The target is a protein from Facklamia involved in ribonucleotide reduction, and the sequence shown may be just one domain of it.

Target sequence: MLAIVFISLTGQTRRFVEKLSADQQLEIDDRNCDVTMKQPFLLIVPTYQEIVRELVDDFLAVEGNLEKCRGIVGAGNLNFAQLFCFTAKDISRDYRIPLIHQIEFQGNETDVSYIKEVMRNG

The binder is a nanobody of 123 residues, numbered sequentially along the chain rather than by an antibody scheme.

Starting nanobody: QVQLQESGGGLVQAGGSLRLSCTASGRSLSTYRRGWFRQAPGKEREFVATVVGRRGHTDYADSVKGRFTISRDNAKNTVYLQMNSLKPEDTAVYYCAAAPPITLRTPSDALYWGQGTQVTVSS

Predicted complex (target, then binder):
């Protein structure tokens, strides 16, 4: 079962992650983005603030973390049209990490069910 | 269009120090891995040092560990290479490079290169 690593700016992403009921989860911020992961994980990130990308860059630079990252989930706002979830898309491109799902705000029941399935099969 | 410009090379006696700078223009490279390579006459271009992330995660070639320090200043879009305890075998053209954050260890990893700056260490 995959762990969840996530960033939350306004609490929306945290609310989504709470719905997943993950056995292992880590919210990263400026104080703990240098933690070494001991198991494979999904990375769930919001969009639209530069700090999100900066935290991910620091976190994935820690020895062992990049190869344990099995996928990325983007959280965004559809009002941004083609820029929807651009942070997750950029990370996926730059690190060659699969972009496995995109959600709006705190996600819906379909989003939760899908990610729970990915976590079990991962 | 991204351009990288090195400066700070020159002639120095063995045991001396130099500080190289590499400034990027065209756009911010804050999300890129930045690094330095060098090429001595008749040799392949070789990895020297790299830095990535806001916290400055670094790695070095074994031949320079403890003597060279890479650092960055994102506000100036600049990376530095502080070279201390220089040896004649450090004589080379030093090139700065930038790449996506995943890796910058071989020349083929780089997306952008500077023009190079000569460092000559005399006996």
């Amino acid at each position: 079962m995959l762990a969840i690593v996530f960033i939350s700016l306004t609490g929306q992403t945290r609310r989504f992650v709470e719905k997943l009921s993950a056995d292992q989860q880590l919210e990263i911020d400026d104080r703990n983005c240098d933690v070494t992961m001991k198991q494979p994980f999904l990375l769930i990130v919001p969009t639209y603030q530069e700090i999100v990308r900066e935290l991910v860059d620091d976190f994935l630079a820690v020895e062992g973390n990049l190869e344990k990252c099995r996928g990325i989930v983007g959280a965004g706002n559809l009002n941004f049209a083609q820029l929807f979830c651009f942070t997750a898309k950029d990370i996926s491109r730059d690190y060659r990490i699969p972009l496995i799902h995109q959600i709006e705000f705190q996600g819906n029941e379909t989003d939760v069910s899908y990610i729970k399935e990915v976590m079990r099969n991962g | 269009q991204v351009q990288l410009q090195e400066s700070g090379g020159g002639l120095v006696q063995a045991g001396g120090s130099l500080r190289l700078s590499c400034t990027a223009s065209g756009r911010s490279l804050s999300t890129y891995r930045r690094g330095w390579f060098r090429q001595a006459p008749g040799k392949e271009r070789e990895f020297v040092a790299t830095v990535v992330g806001r916290r400055g995660h670094t790695d070095y070639a074994d031949s320079v560990k403890g003597r060279f320090t890479i650092s960055r200043d994102n506000a100036k879009n600049t990376v530095y290479l502080q070279m201390n305890s220089l040896k004649p075998e450090d004589t080379a053209v030093y090139y700065c490079a930038a790449a996506p954050p995943i890796t910058l260890r071989t020349p083929s990893d780089a997306l952008y290169w500077g023009q190079g700056t000569q460092v000559t260490v005399s006996s």

The site spans helices and neighboring loops of the target. One side is acidic, with Asp30, Asp34, Glu54 and Asp58, while the other offers the greasier Leu66 and Tyr95. The nanobody's CDR2 loop faces the acidic side, CDR3 faces the greasier one, and CDR1 meets the target's Arg53.

Every structure and binding outcome here is a computer prediction, not a measurement. Each step edits the best design so far, called the parent sequence, and is compared with it. Edited residues always belong to the nanobody.

## Step 1: Across the three loops

What happens on changing threonine 31 to glutamate, glycine 53 to aspartate, proline 101 to valine and isoleucine 102 to leucine?

The set is predicted to be harmful. In the parent sequence, Thr31 rests against the target's Arg53, Gly53 grazes its Asp58, and Pro101 and Ile102 share its Tyr95. The variant has no reliable placement on the target, so its contacts cannot be read. An aspartate beside Asp58 may be repelled, but no single edit can be blamed.

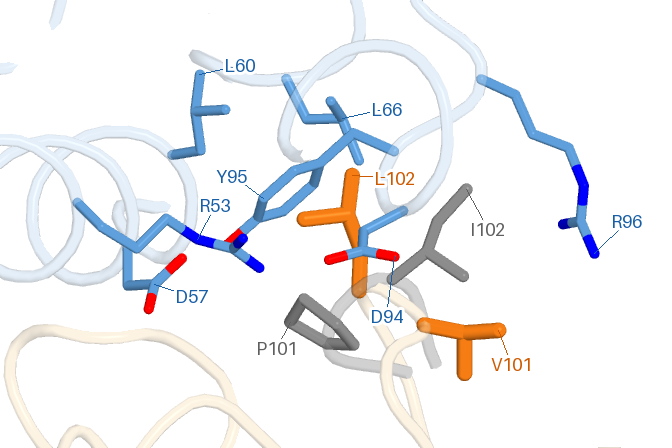
Isoleucine 102 to leucine and proline 101 to valine, overlaid on the parent's pose near Leu66, Asp94 and Tyr95, with old side chains gray, new ones orange and target residues blue. In every panel, a dashed line is a polar contact in that particular model; the text goes by what most predictions agree on, which may be fewer bonds.

## Step 2: Two CDR2 side chains

How do arginine 54 to asparagine and histidine 57 to tyrosine fare together?

The calculation disfavors them. Arg54 forms salt bridges with the target's Asp30 and Asp58, and His57 hydrogen bonds to the backbone of Asp58. Asparagine has no charge to offer these acids, and tyrosine may be too long to reproduce the histidine's bond. Either could explain why the variant docks without confidence.

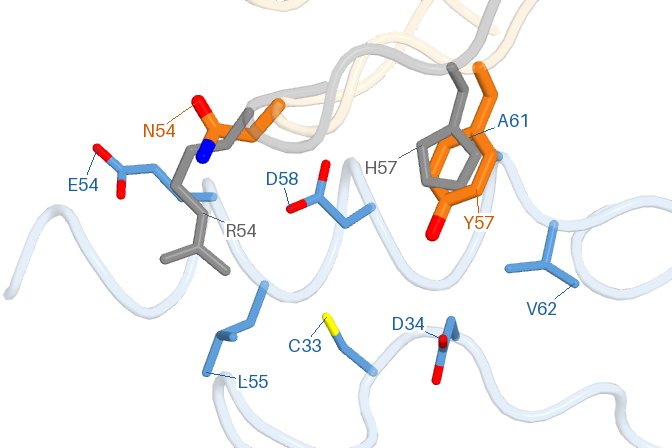
Arginine 54 to asparagine and histidine 57 to tyrosine near the target's Glu54, Asp58 and Ala61.

## Step 3: Positions 31, 57, 102 and 111

What about threonine 31 to serine, histidine 57 to tyrosine, isoleucine 102 to proline and leucine 111 to aspartate?

This combination is disfavored by the calculation, and no dependable complex emerges. Serine lacks threonine's methyl group, tyrosine again displaces His57, and proline shortens the side chain lying against the target's Leu66 and Tyr95. Leu111, in CDR3, has no lasting target contact. The four effects cannot be separated.

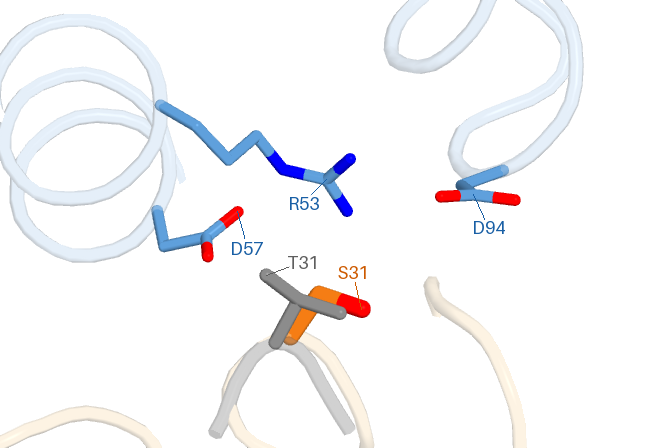
Threonine 31 to serine, overlaid on the parent's pose near the target's Arg53, Asp57 and Asp94.

## Step 4: Positions 52 and 54

What comes of valine 52 to proline with arginine 54 to tyrosine?

The pair is predicted to be harmful. Val52 only brushes the target's Ala61, but a proline there could distort the start of CDR2. Tyrosine at 54 gives up the positive charge that pairs with the target's aspartates. With the variant's position uncertain, both remain guesses.

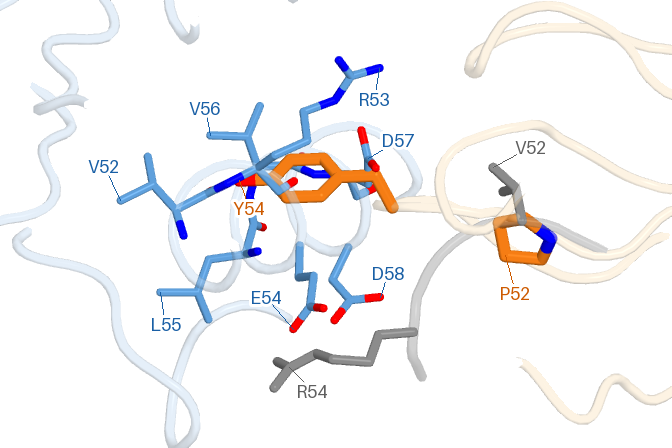
Arginine 54 to tyrosine and valine 52 to proline, overlaid on the parent's pose near the target's Glu54, Asp57 and Asp58.

## Step 5: A CDR3 proline

What does proline 107 to valine do?

The calculation disfavors this edit. Pro107 makes no sustained contact with the target, yet the variant no longer docks convincingly. Contacts do not explain this, though proline's ring may help hold CDR3 in shape.

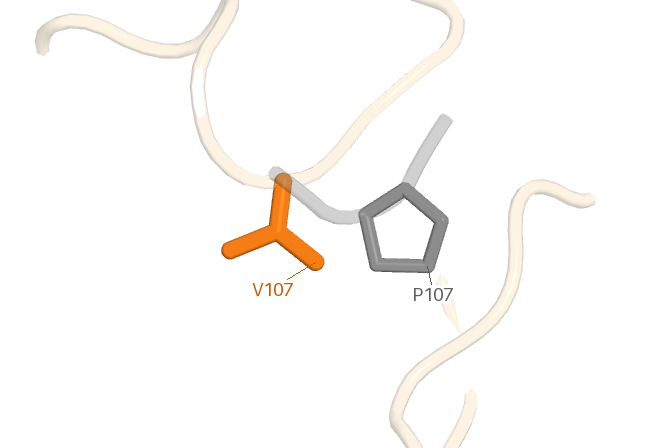
Proline 107 to valine, with no target residue close enough to draw.

## Step 6: Position 111

How does leucine 111 to aspartate fare alone?

It is predicted to be very helpful, and the variant becomes the parent sequence. Neither side chain keeps a contact with the target, so any explanation is indirect: trading a greasy group for a charged one may change how CDR3 sits. The same edit was part of step 3, which shows how a group can conceal a useful member.

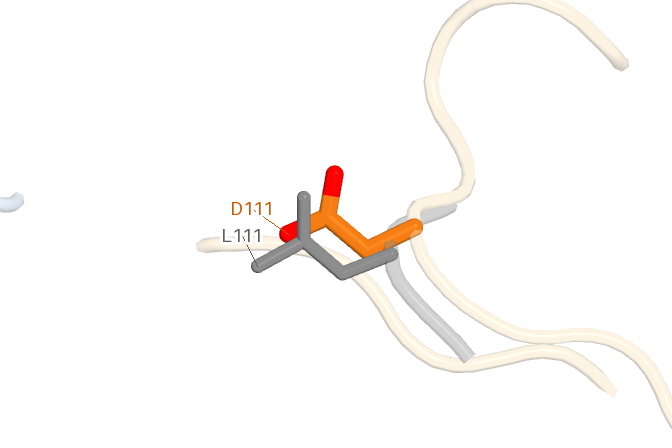
Leucine 111 to aspartate, with no target residue within drawing range.

## Step 7: Position 103

What follows from threonine 103 to arginine?

This edit is predicted to be harmful and is set aside. Although it adjoins Ile102 in CDR3, neither the threonine nor the arginine engages the target consistently. The added charge finds no steady partner there, and the contacts leave the loss unexplained.

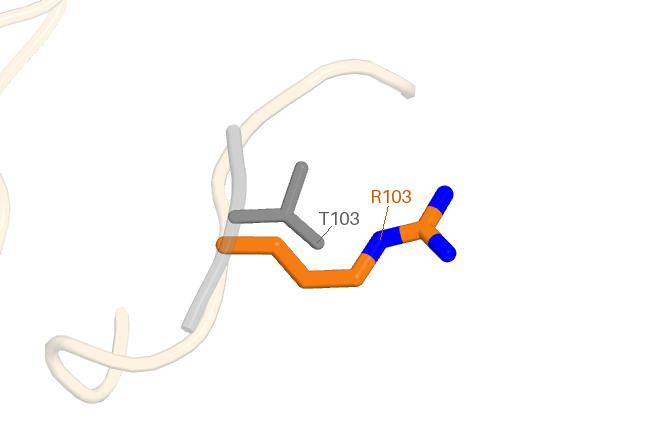
Threonine 103 to arginine, with no target residue near enough to show.

## Step 8: Positions 54 and 103

What if arginine 54 to lysine accompanies threonine 103 to arginine?

The calculation favors the pair, and both enter the parent sequence. Arg54, by now bridging to the target's Asp30 and Glu54, gives way to a lysine that bridges only to Glu54. The packing against Glu54 and the backbone hydrogen bond to Asp58 remain, while Arg103 still has no steady contact.

Since Arg103 alone was disfavored, the gain points to lysine. Its compact charged tip may suit Glu54 better, even with a salt bridge given up.

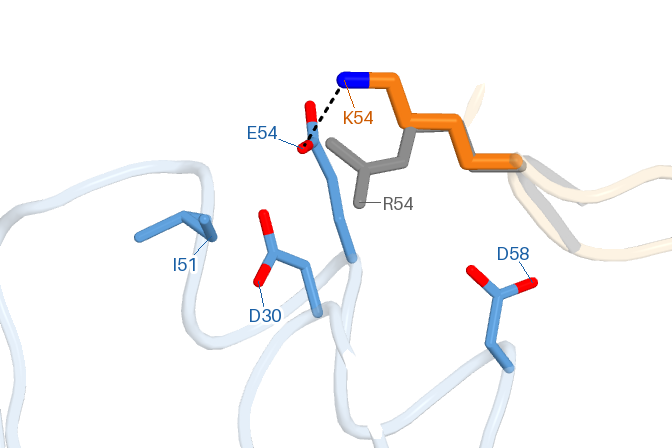
Arginine 54 to lysine near the target's Asp30, Glu54 and Asp58.

## Step 9: CDR1 and CDR3

How does the design respond to serine 28 to asparagine, alanine 99 to glycine, proline 100 to serine and aspartate 109 to glutamate?

Together they are predicted to be helpful, and all four are carried forward. Position 100 skims the target's Asp94 before and after, and the others make no regular contact. Glycine and serine may let CDR3 settle more comfortably ahead of Pro101, but the contacts show no cause and no one edit earns the credit.

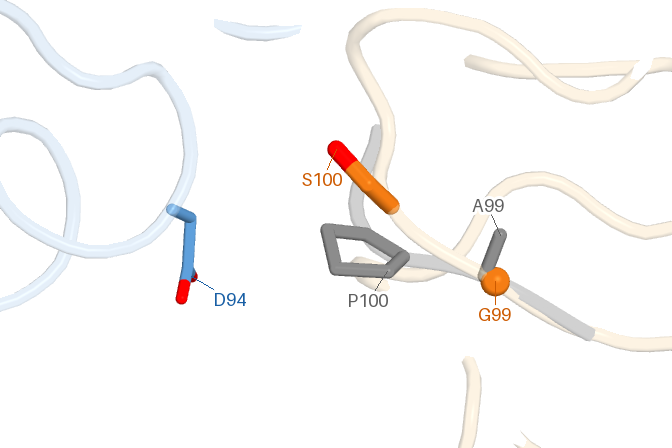
Proline 100 to serine and alanine 99 to glycine near the target's Asp94.

## Step 10: Positions 31 and 57

What is the effect of threonine 31 to isoleucine with histidine 57 to phenylalanine?

The calculation strongly disfavors it and finds no trustworthy binding arrangement. Isoleucine puts a larger, nonpolar group where Thr31 meets the target's Arg53. Phenylalanine keeps a ring where His57 lies against the target's Asp58 and Ala61, but cannot make the side-chain hydrogen bond. That loss is a plausible cause, though it is not isolated.

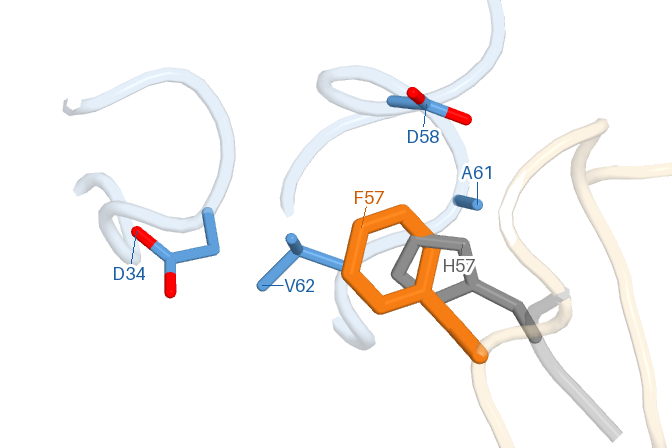
Histidine 57 to phenylalanine near the target's Asp58, Ala61 and Val62.

## Step 11: Positions 54 and 102

Where do lysine 54 to arginine and isoleucine 102 to tyrosine lead?

They are predicted to be very harmful. Arg54 makes salt bridges to the target's Asp30 and Asp58 in place of lysine's bridge to Glu54. Tyr102 meets the same Leu66, Tyr95 and Arg96 as isoleucine, and the nanobody's Ser100 gains a hydrogen bond to the backbone of the target's Asp94.

These richer contacts do not account for the drop. Reversing the lysine edit of step 8 probably contributes, and tyrosine's bulk may too.

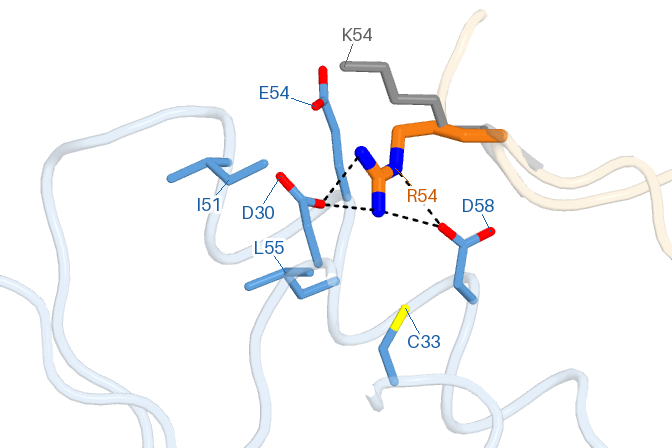
Lysine 54 to arginine near the target's Asp30, Glu54 and Asp58.

## Step 12: Four loop positions

What results from threonine 31 to serine, arginine 34 to methionine, histidine 57 to arginine and arginine 103 to lysine?

This group is heavily disfavored by the calculation. Ser31 only grazes the target's Arg53 and Asp57, whereas threonine sat snugly against Arg53. The nanobody's Arg57 lies against the target's Ala61 and Val62 but loses the hydrogen bond to Asp58. Positions 34 and 103 stay out of steady contact. The weakened contacts are likely suspects, suggesting that positive charge cannot stand in for histidine's fit.

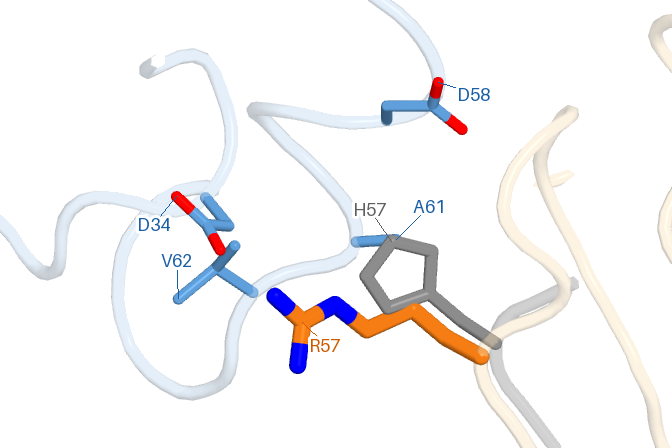
Histidine 57 to arginine near the target's Asp58, Ala61 and Val62.

## Step 13: Position 101

How does proline 101 to phenylalanine turn out?

The prediction is that it is very harmful. Pro101 nestles against the target's Asp94 and Tyr95, and with phenylalanine the nanobody has no well-defined place on the target. The larger ring may not fit, or the loop may need proline's rigidity. Either would also suit the valine variant of step 1.

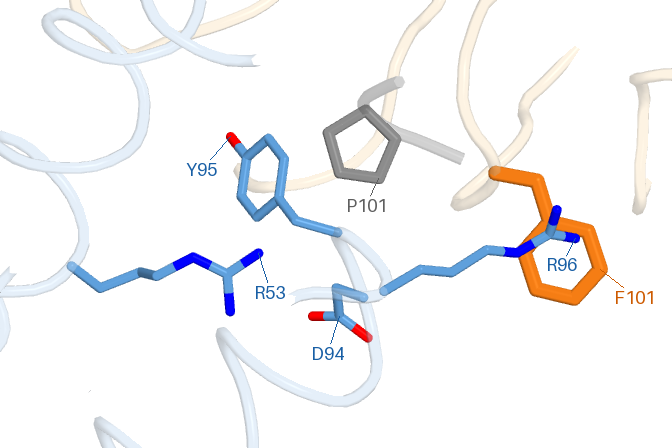
Proline 101 to phenylalanine, overlaid on the parent's pose near the target's Asp94, Tyr95 and Arg96.

## Step 14: Position 55

What does arginine 55 to lysine bring?

It is predicted to be harmless but no improvement, so the parent sequence keeps arginine. Lysine preserves the hydrogen bond to the backbone of the target's Asp30, the packing against Cys33 and Asp58, and its own backbone bond to Asp58. It loses contact with Asp34, including a salt bridge, which therefore seems dispensable.

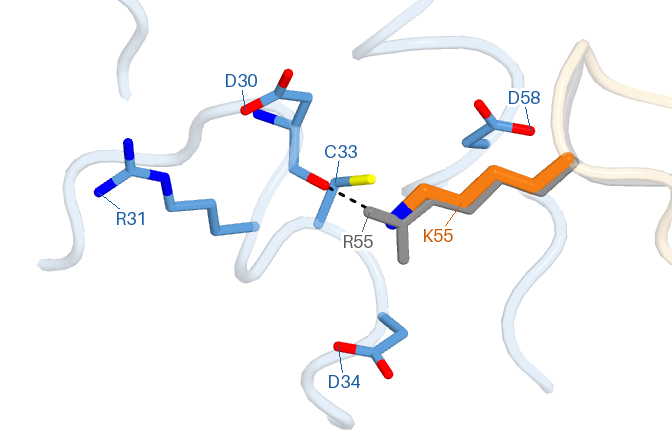
Arginine 55 to lysine near the target's Asp30, Cys33, Asp34 and Asp58.

## Step 15: Positions 53 and 55

What happens with glycine 53 to aspartate and arginine 55 to leucine?

The calculation weighs heavily against them, and the docking becomes unreliable. Gly53 lies just beside the target's Asp57 and Asp58, where aspartate would add bulk and like charge. Leucine removes a positive charge and cannot donate Arg55's hydrogen bond to the target's Asp30. Both plausibly spoil the match to this acidic surface.

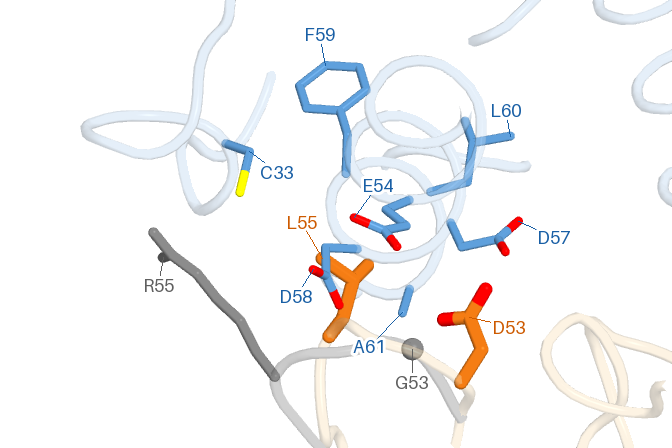
Arginine 55 to leucine and glycine 53 to aspartate, overlaid on the parent's pose near the target's Cys33, Asp57 and Asp58.

## Step 16: Positions 52 and 55

How does valine 52 to glycine fare alongside arginine 55 to lysine?

The pair is predicted to be very harmful, leaving no credible model of the complex. Lysine alone was harmless, which implicates the glycine, at least in this pairing. Val52 makes only glancing contact with the target's Ala61, so its role may be to brace CDR2. Proline in step 4 could have upset the same support.

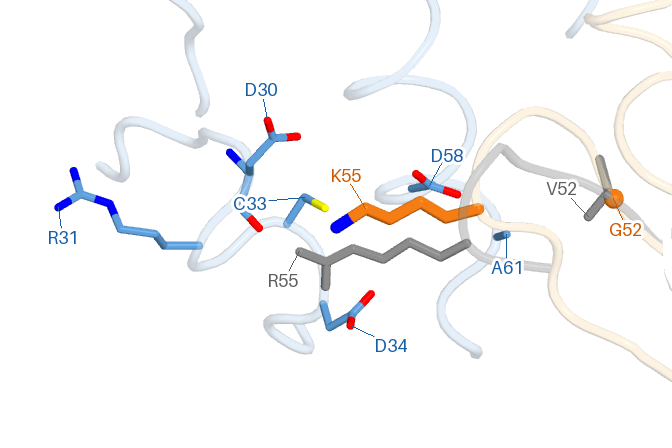
Arginine 55 to lysine and valine 52 to glycine, overlaid on the parent's pose near the target's Asp30, Asp58 and Ala61.

## What this target wants

The best design is the one from step 9, which also carries the edits of steps 6 and 8. The calculation strongly favors it over the start and models its interface with confidence.

Final nanobody: QVQLQESGGGLVQAGGSLRLSCTASGRNLSTYRRGWFRQAPGKEREFVATVVGKRGHTDYADSVKGRFTISRDNAKNTVYLQMNSLKPEDTAVYYCAAGSPIRLRTPSEADYWGQGTQVTVSS

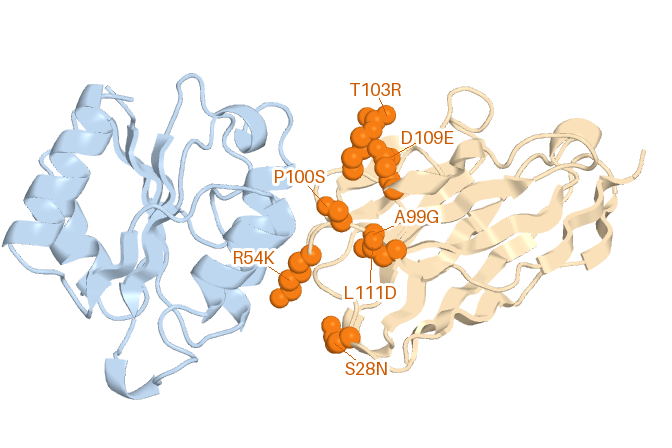
The final complex, with the target pale blue, the nanobody pale orange and side chains that differ from the start as orange spheres.

Against the target's acidic side, the predictions favor long, positive side chains in CDR2: lysine at 54 to pair with Glu54, and arginine or lysine at 55 to reach the Asp30 backbone. Both positions also bond to Asp58 through their own backbones. His57 adds a hydrogen bond to that residue, and every variant replacing it is disfavored, though always alongside other edits.

Elsewhere the predictions favor the original nonpolar or compact residues: Pro101 against the target's Asp94 and Tyr95, Ile102 against Leu66, Tyr95 and Arg96, and Thr31 against Arg53. Of these, only Pro101 is tested alone.

Residues with little or no target contact matter too. The predictions favor aspartate at 111 and keeping Val52 and Pro107, perhaps for loop shape. They argue against a bulky ring at 101 and, on evidence from combined edits, against an acid at 53 or uncharged residues at 54 and 55.